User: The target is the ATPase component of an ABC-type multidrug transport system from Actinomycetota. How does the starting minibinder sit on it?

Target: MLPDGVHLFDRLTGEQLITYSGYLHGLDKATVAERTADLLRAMDLTEAAGRTVADYSAGMTKKIALAAALIHAPSVLILDEPFEAVDPVSAANIQDILKGFVGSGGTVVLSSHVMDLVQRLCDHVAIMNEGHILAAGTVSEVRGNTSLEERFVQLVGGRTSSEGLSWLGTSSH

Starting design: QPPPRFVAQLGPFSDSDEPMVIVFPAINEKIAEKIVEAIKGKDLTASEVVEIALRIIEEEERQ

The two are predicted to dock like this:
Amino acid sequence: MLPDGVHLFDRLTGEQLITYSGYLHGLDKATVAERTADLLRAMDLTEAAGRTVADYSAGMTKKIALAAALIHAPSVLILDEPFEAVDPVSAANIQDILKGFVGSGGTVVLSSHVMDLVQRLCDHVAIMNEGHILAAGTVSEVRGNTSLEERFVQLVGGRTSSEGLSWLGTSSH
Amino acid sequence: QPPPRFVAQLGPFSDSDEPMVIVFPAINEKIAEKIVEAIKGKDLTASEVVEIALRIIEEEERQ
């Protein structure tokens, strides 16, 4: 088992990474070839397939890693910050893939700081900080009468940080 | 030998002090409610939350 998920081997092409992940899971050549092509197409990475992953953008890197994780058709995905530093087009692409995966009966657990996406993708959330679960429940239960982003800020530290900085902008008060 | 259903994980789920949200998108509502009940109000790292979630998912899938 590869440690800490599939760390991208920087010297591999995107196609090689997906292909080798398939072989590692014991898939035959015909299945690997077919699924690799399908995954590259779904991730909009067919044209970049022959390029080394070291040269990928953050969004492309997230997508190729997800493709490599999907080739063996898992039933559960565990994703750490899948949208971090990802361009909006790639993020939308990843969202569509995850919706399809869940729609086919797959289960996803993910971490995120992108509250707008959390509200659109998810029914249940847990907010945590420093090893403490600060709130957990449905999105509706956790956010109450605020946005999820406002709730997150309230639970973690609130808006008190600027009160100690009232001197900012004091050229004329 | 791996089980008939596979788990795939991307990233280590940082145990950093930084605040984060762990989300349970559109899975079986019974499973999501069990995960929430198991973790709510507890002192748990992100890795521990994921481990609890996986156990509950696996238990429900056996039924």

Expert: All the structures and shifts in binding discussed here are computed, with nothing measured. The binder's first strand pairs with the target's backbone from Val76 to Asp80. Its second runs between the target strands carrying Leu110 and Ala126, hydrogen-bonding to both, while its helices rest against target residues including His124, Met128 and Ile78. Each step is compared with the template, the best design up to that point.

User: What happens on changing binder Phe13 to Tyr?

Expert: The design is predicted to bind far more weakly. Phe13, in a loop, nestles against target Ile78, Leu79, Asp80, Leu110 and Ser111, and its backbone hydrogen-bonds to Asp80. With Tyr, no reliable pose emerges. The added hydroxyl may lack room or a polar partner in this largely greasy site. Phe stays.

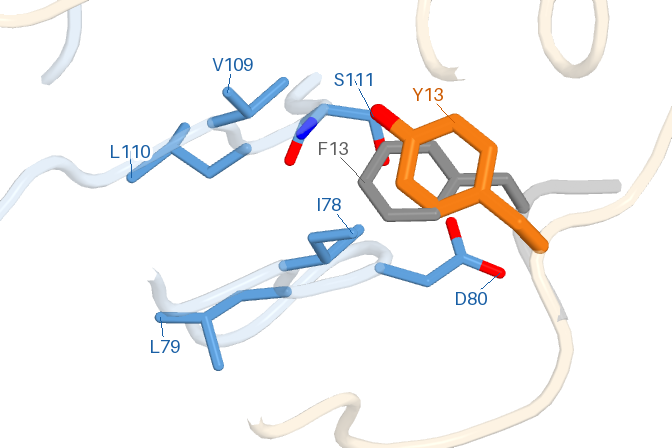
Phe13 to Tyr near target Ile78, Leu79, Asp80 and Leu110, with the old side chain gray, the new one orange and target residues blue. Only one of the repeated predictions is pictured each time, with dashes for its possible hydrogen bonds; some don't hold up in repeat predictions, and the text doesn't count them.

User: And Val49 to Phe, in the binder's second helix?

Expert: That is expected to hurt. Val only grazes target Ile133, whereas Phe reaches target Val109 and Met128. Other contacts shift, and binder Met20 loses its packing on Met128, so the ring may be displacing its neighbours. The template keeps Val.

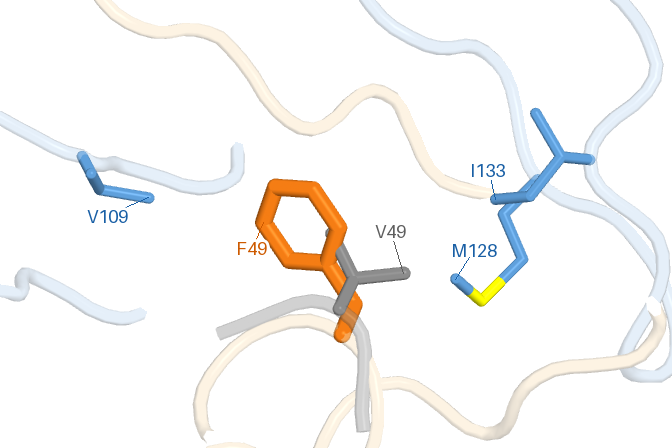
Val49 to Phe, with target Val109, Met128 and Ile133.

User: What about Glu61 to Leu, near the end of that helix?

Expert: This design is predicted to bind more weakly, so Glu remains. It makes only glancing contact with target Ser75, Val76 and Thr107, yet the Leu version cannot be placed with confidence. Such light contacts do not explain the loss.

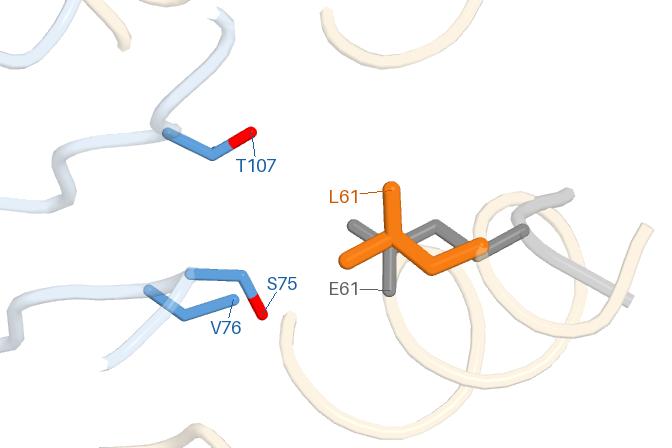
Glu61 to Leu, with target Ser75, Val76 and Thr107.

User: How does Ala8 to Gly fare, in the binder's first strand?

Expert: It is predicted to bind more tightly and becomes the template. Gly gives up Ala's packing on target Ala69 and Pro74 but keeps the backbone bonds to target Val76 and Ile78. Binder Val7 gains a backbone bond to target His72, and binder Leu10 reaches target Pro82, though Val7 leaves Val76 and binder Phe13 loses its bond to target Asp80. Removing the methyl may let the strand settle into a tight space.

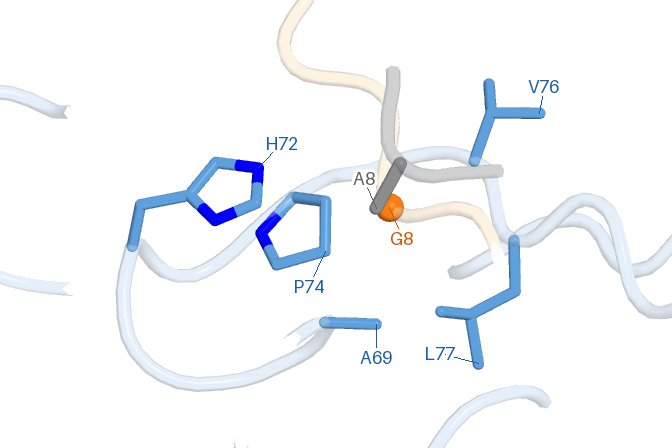
Ala8 to Gly, with target Ala69, His72, Pro74 and Val76.

User: What does Arg5 to His do in the binder's opening loop?

Expert: Predicted binding is about the same. Arg has no lasting target contact in this comparison, while His bonds to target His72 through its backbone, which needs no particular side chain. Arg is retained.

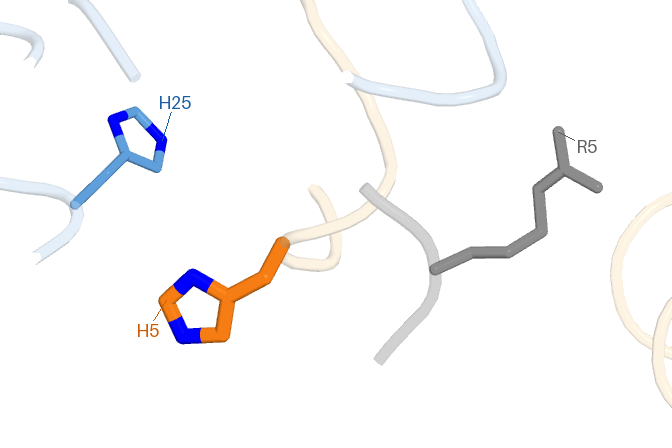
Arg5 to His near target His25, with the old binder laid onto the new pose.

User: And Ala26 to Asn, just after the second strand?

Expert: It is expected to make little difference. Both residues lie against target Val102, but Asn lacks Ala's backbone bond to target Asp123, and its amide finds no partner on the target. The template stands.

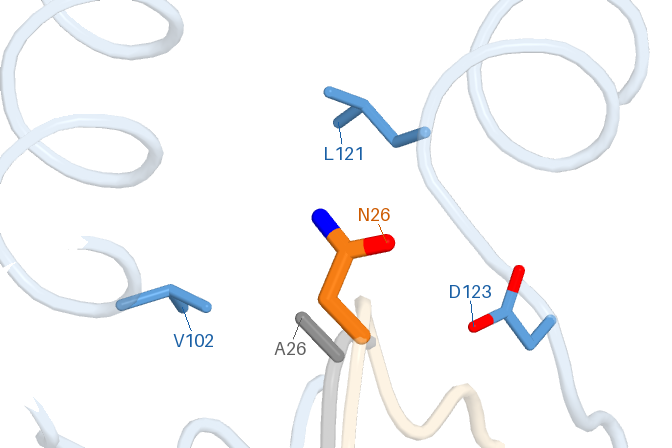
Ala26 to Asn, with target Val102, Leu121 and Asp123.

User: What comes of Ala46 to Arg, in the second helix?

Expert: This change is expected to help, and it is carried forward. Both residues touch target Met128, which Arg's long hydrocarbon stem may cover better. Binder Val7 and Leu10 gain packing on target Ile78 and Leu66 respectively, and binder Phe13 recovers its bond to target Asp80. Some contacts go, including binder Phe24's backbone bond to target His124, so the cause is uncertain.

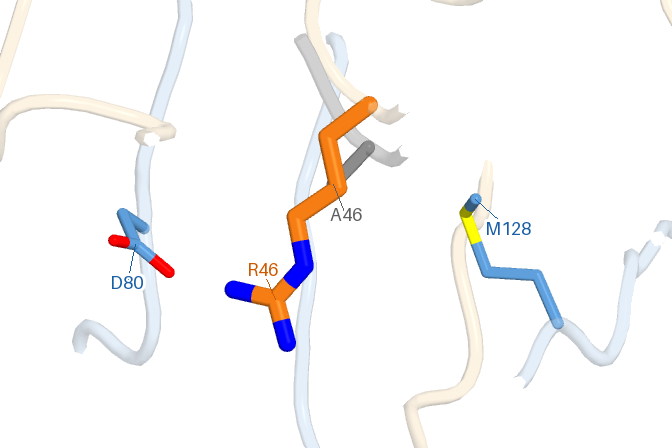
Ala46 to Arg, with target Asp80 and Met128.

User: Suppose Leu10 to Val, Pro25 to Leu and Ala26 to Thr come together?

Expert: The combination is predicted to bind more tightly, and all three enter the template. Val10 keeps the first strand's backbone bonds and its packing on target Ala65 and Leu79, while losing target Lys62 and Leu66. Leu25, like Pro, lies against target Val108, Leu121 and Cys122, and Thr26, like Ala in this template, touches target Thr107. Binder Phe24 regains its bond to target His124 and packs against His124 and Val125. Val and Thr favor extended backbones, and replacing Pro frees a backbone NH, so strand pairing may improve, but no single change can take the credit.

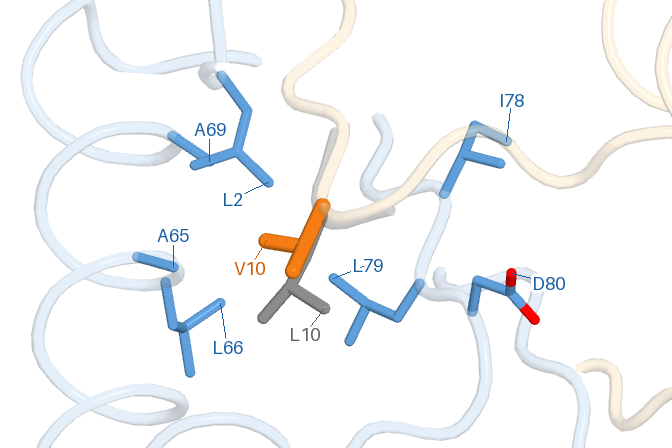
Leu10 to Val, with target Ala65, Leu66, Ile78 and Leu79.

User: How about Pro12 to Glu, in the loop after the first strand?

Expert: No real shift in binding is predicted. Either residue just brushes target Asp80, probably too lightly for the added negative charge to matter. Pro stays.

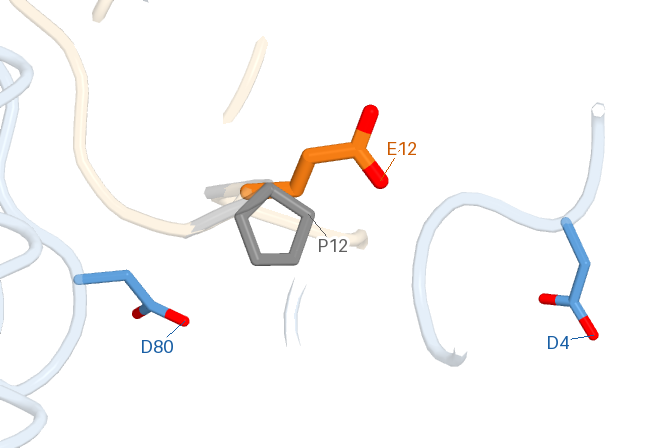
Pro12 to Glu, with target Asp4 and Asp80.

User: And Phe6 to Leu, just before that strand?

Expert: Predicted binding holds level, and Phe is kept. Leu preserves the backbone pairing with target Ser75 and Val76 and adds a bond to Ser75, but loses the ring's packing on Val76. Binder Arg5 also drops its bond to target His72. The backbone seems to do most of the work here.

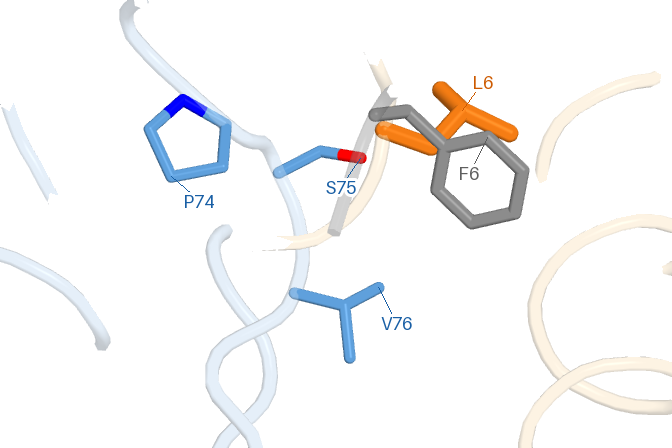
Phe6 to Leu, with target Pro74, Ser75 and Val76.

User: What about Val7 to Leu, Met20 to Thr and Val21 to Thr, across both strands?

Expert: Together they are expected neither to help nor to hurt. Leu7 adds packing on target Val76 and Ile78. Thr20 hydrogen-bonds to target Glu81, and both threonines bond to the backbone of target Ser112. However, position 20 loses its packing on target Ser111, and position 21 on target Val125. Polar gains may offset lost packing, and none of the changes is adopted.

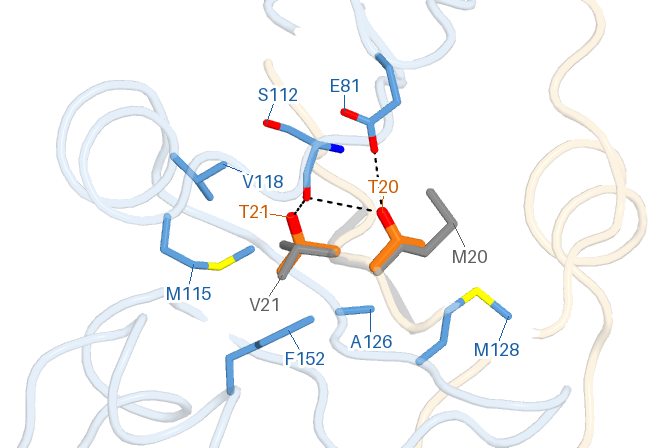
Met20 to Thr and Val21 to Thr, with target Glu81, Ser112, Met115, Met128 and Phe152.

User: And Gly8 to Arg, Lys42 to Arg and Val50 to Thr?

Expert: That set is predicted to bind more weakly and is dropped. Arg8 loses Gly's backbone bonds to target Val76 and Ile78, and neighbouring bonds to target Ser75 and His72 rearrange or vanish. Arg42 keeps its loop's backbone bond to target Ile133, and Thr50 still touches Ile78, though with a more polar side chain. Crowding at position 8 would fit the earlier preference for Gly over Ala, but this step does not isolate it.

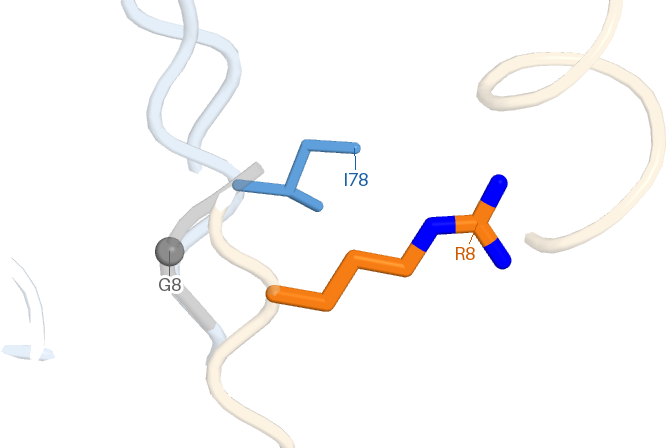
Gly8 to Arg near target Ile78, with the old binder laid onto the new pose.

User: What happens with Arg46 to Leu?

Expert: The design is predicted to bind about as tightly as the template, which keeps Arg. Leu also rests on target Met128, and binder Val7 picks up target Ile78. This suggests that Arg's advantage over Ala comes from its size more than its charge.

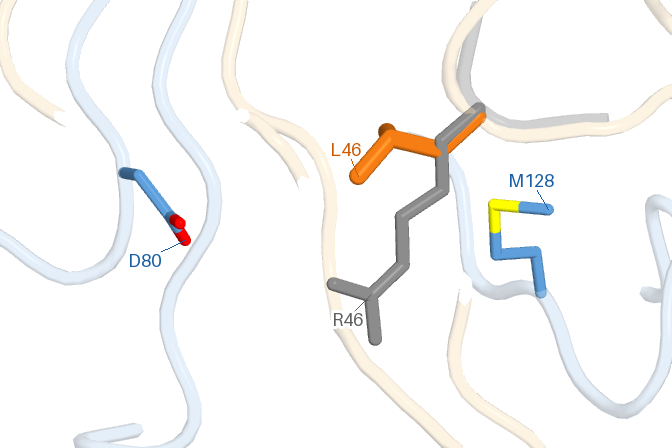
Arg46 to Leu, with target Asp80 and Met128.

User: And Glu33 to Gly, in the binder's first helix?

Expert: It is expected to have little effect. Glu scarcely reaches target His124, and the same is true of Gly, so there seems little at the interface to lose. Glu remains.

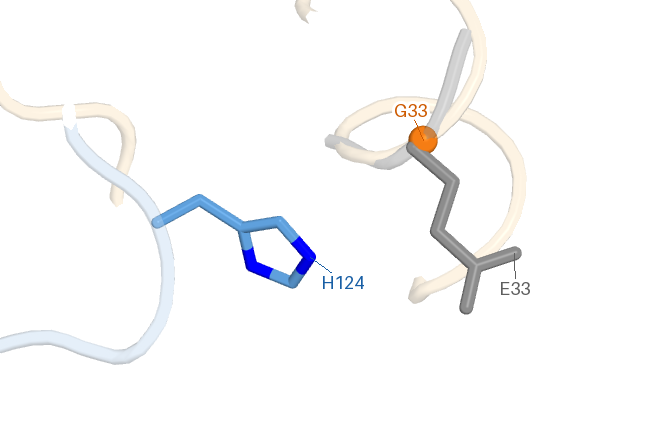
Glu33 to Gly, with target His124.

User: How do Phe6 to Asp, Val23 to Arg and Val50 to Ile fare together?

Expert: Predicted binding is essentially unchanged, so the template stands. Asp6 keeps the backbone pairing and trades packing on target Val76 for a hydrogen bond to target Ser75. Arg23, in the second strand, holds on to target Leu110, swaps target Val118 and Cys122 for Val125, and bonds to the backbone of target Met115. Ile50 touches target Val109 as well as Ile78. Arg's stem may stand in for Val while its tip finds a polar partner, although gains and losses could be cancelling.

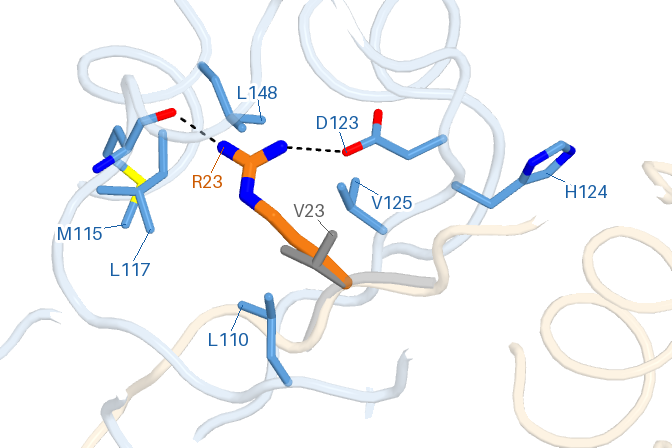
Val23 to Arg, with target Leu110, Met115 and Val125.

User: What about Lys40 to Leu, in the loop between the helices?

Expert: That is expected to be neutral. Leu extends Lys's packing on target Ala136 to Ala135. Binder Gly41 gains a backbone bond to target Ile133, while binder Leu44 slips off that residue, apparently an even trade. Lys is kept.

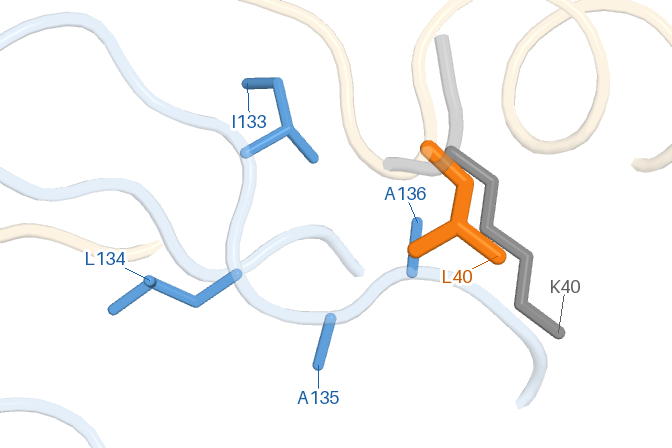
Lys40 to Leu, with target Ile133, Ala135 and Ala136.

User: And Glu29 to Lys, Glu33 to Arg and Thr45 to Ile?

Expert: No appreciable gain or loss is predicted, and the template is unchanged. Lys29 removes a like-charge pairing with target Asp123. Arg33 forms a salt bridge with target Glu141, where Glu only skimmed target His124. Ile45, like Thr, is barely in reach of target Met128. The charges look better matched, but water may screen them at this edge.

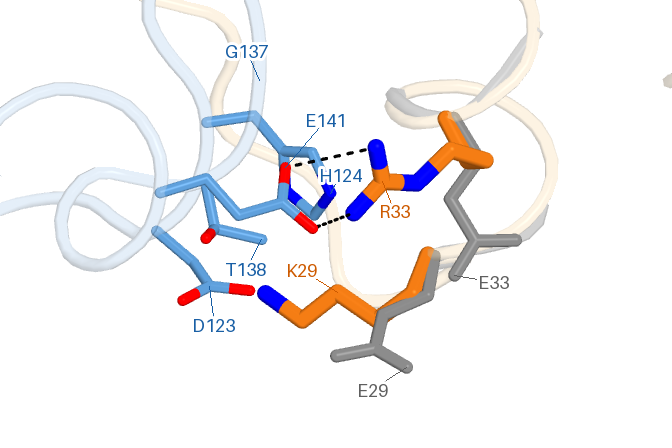
Glu29 to Lys and Glu33 to Arg, with target Asp123, His124 and Glu141.

User: What does Glu29 to Asp do?

Expert: Binding is predicted to stay much the same. The shorter side chain still puts a negative charge near target Asp123, so the chemistry of this first-helix position hardly alters. Glu stays.

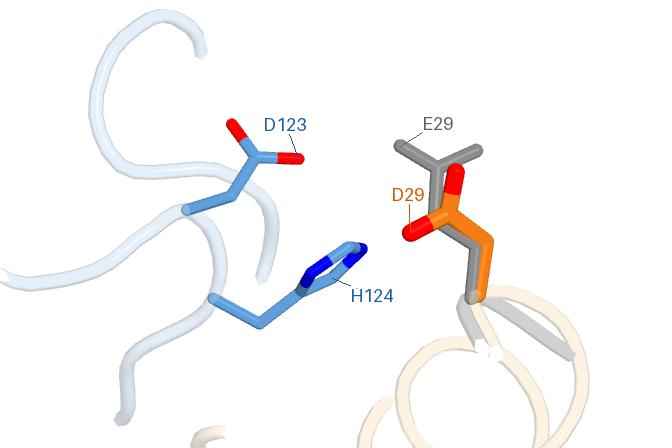
Glu29 to Asp, with target Asp123 and His124.

User: Which design comes out best overall?

Expert: The template carrying Ala8 to Gly, Leu10 to Val, Pro25 to Leu, Ala26 to Thr and Ala46 to Arg. It is predicted to bind far more tightly than the starting design, with a confidently modelled interface.

Final design: QPPPRFVGQVGPFSDSDEPMVIVFLTINEKIAEKIVEAIKGKDLTRSEVVEIALRIIEEEERQ

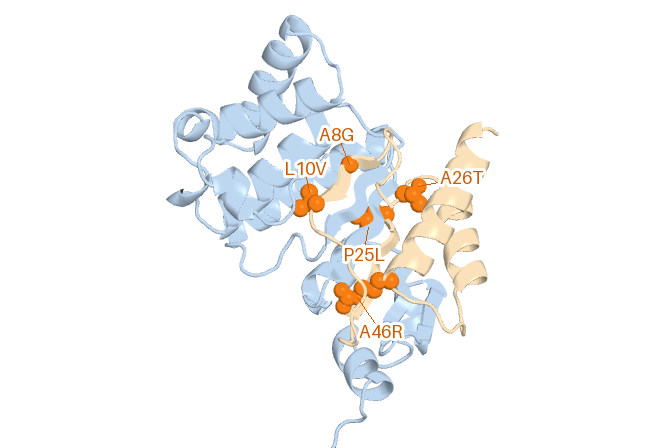
The whole final complex, with the target pale blue, the binder pale orange and side chains that differ from the start as orange spheres.

User: So what does this target want from a binder?

Expert: The predictions favor backbone pairing supported by well-fitted hydrophobic side chains. Binder positions 6, 8 and 10 pair with target Ser75 to Asp80, and positions 20 to 25 knit into the strands carrying target Leu110 and Ala126. Binder positions 42 and 44 add backbone bonds to target Ile133 and Gly131.

On the binder, the predictions favor Gly at 8, Phe at 13, and something larger than Ala at 46, either Arg or Leu, over target Met128. Val10, Leu25 and Thr26 are favored as a group. Val21, Val23 and Phe24 supply hydrophobic packing, although polar replacements at 21 and 23 are tolerated in combinations. Positions 5, 6, 12, 29, 33 and 40 accept the alternatives tried, and better charge matching along the first helix brings no clear predicted gain.

The changes to avoid are Tyr at 13, Phe at 49, Leu at 61 and, probably, a bulky side chain at 8 that disrupts the strand pairing.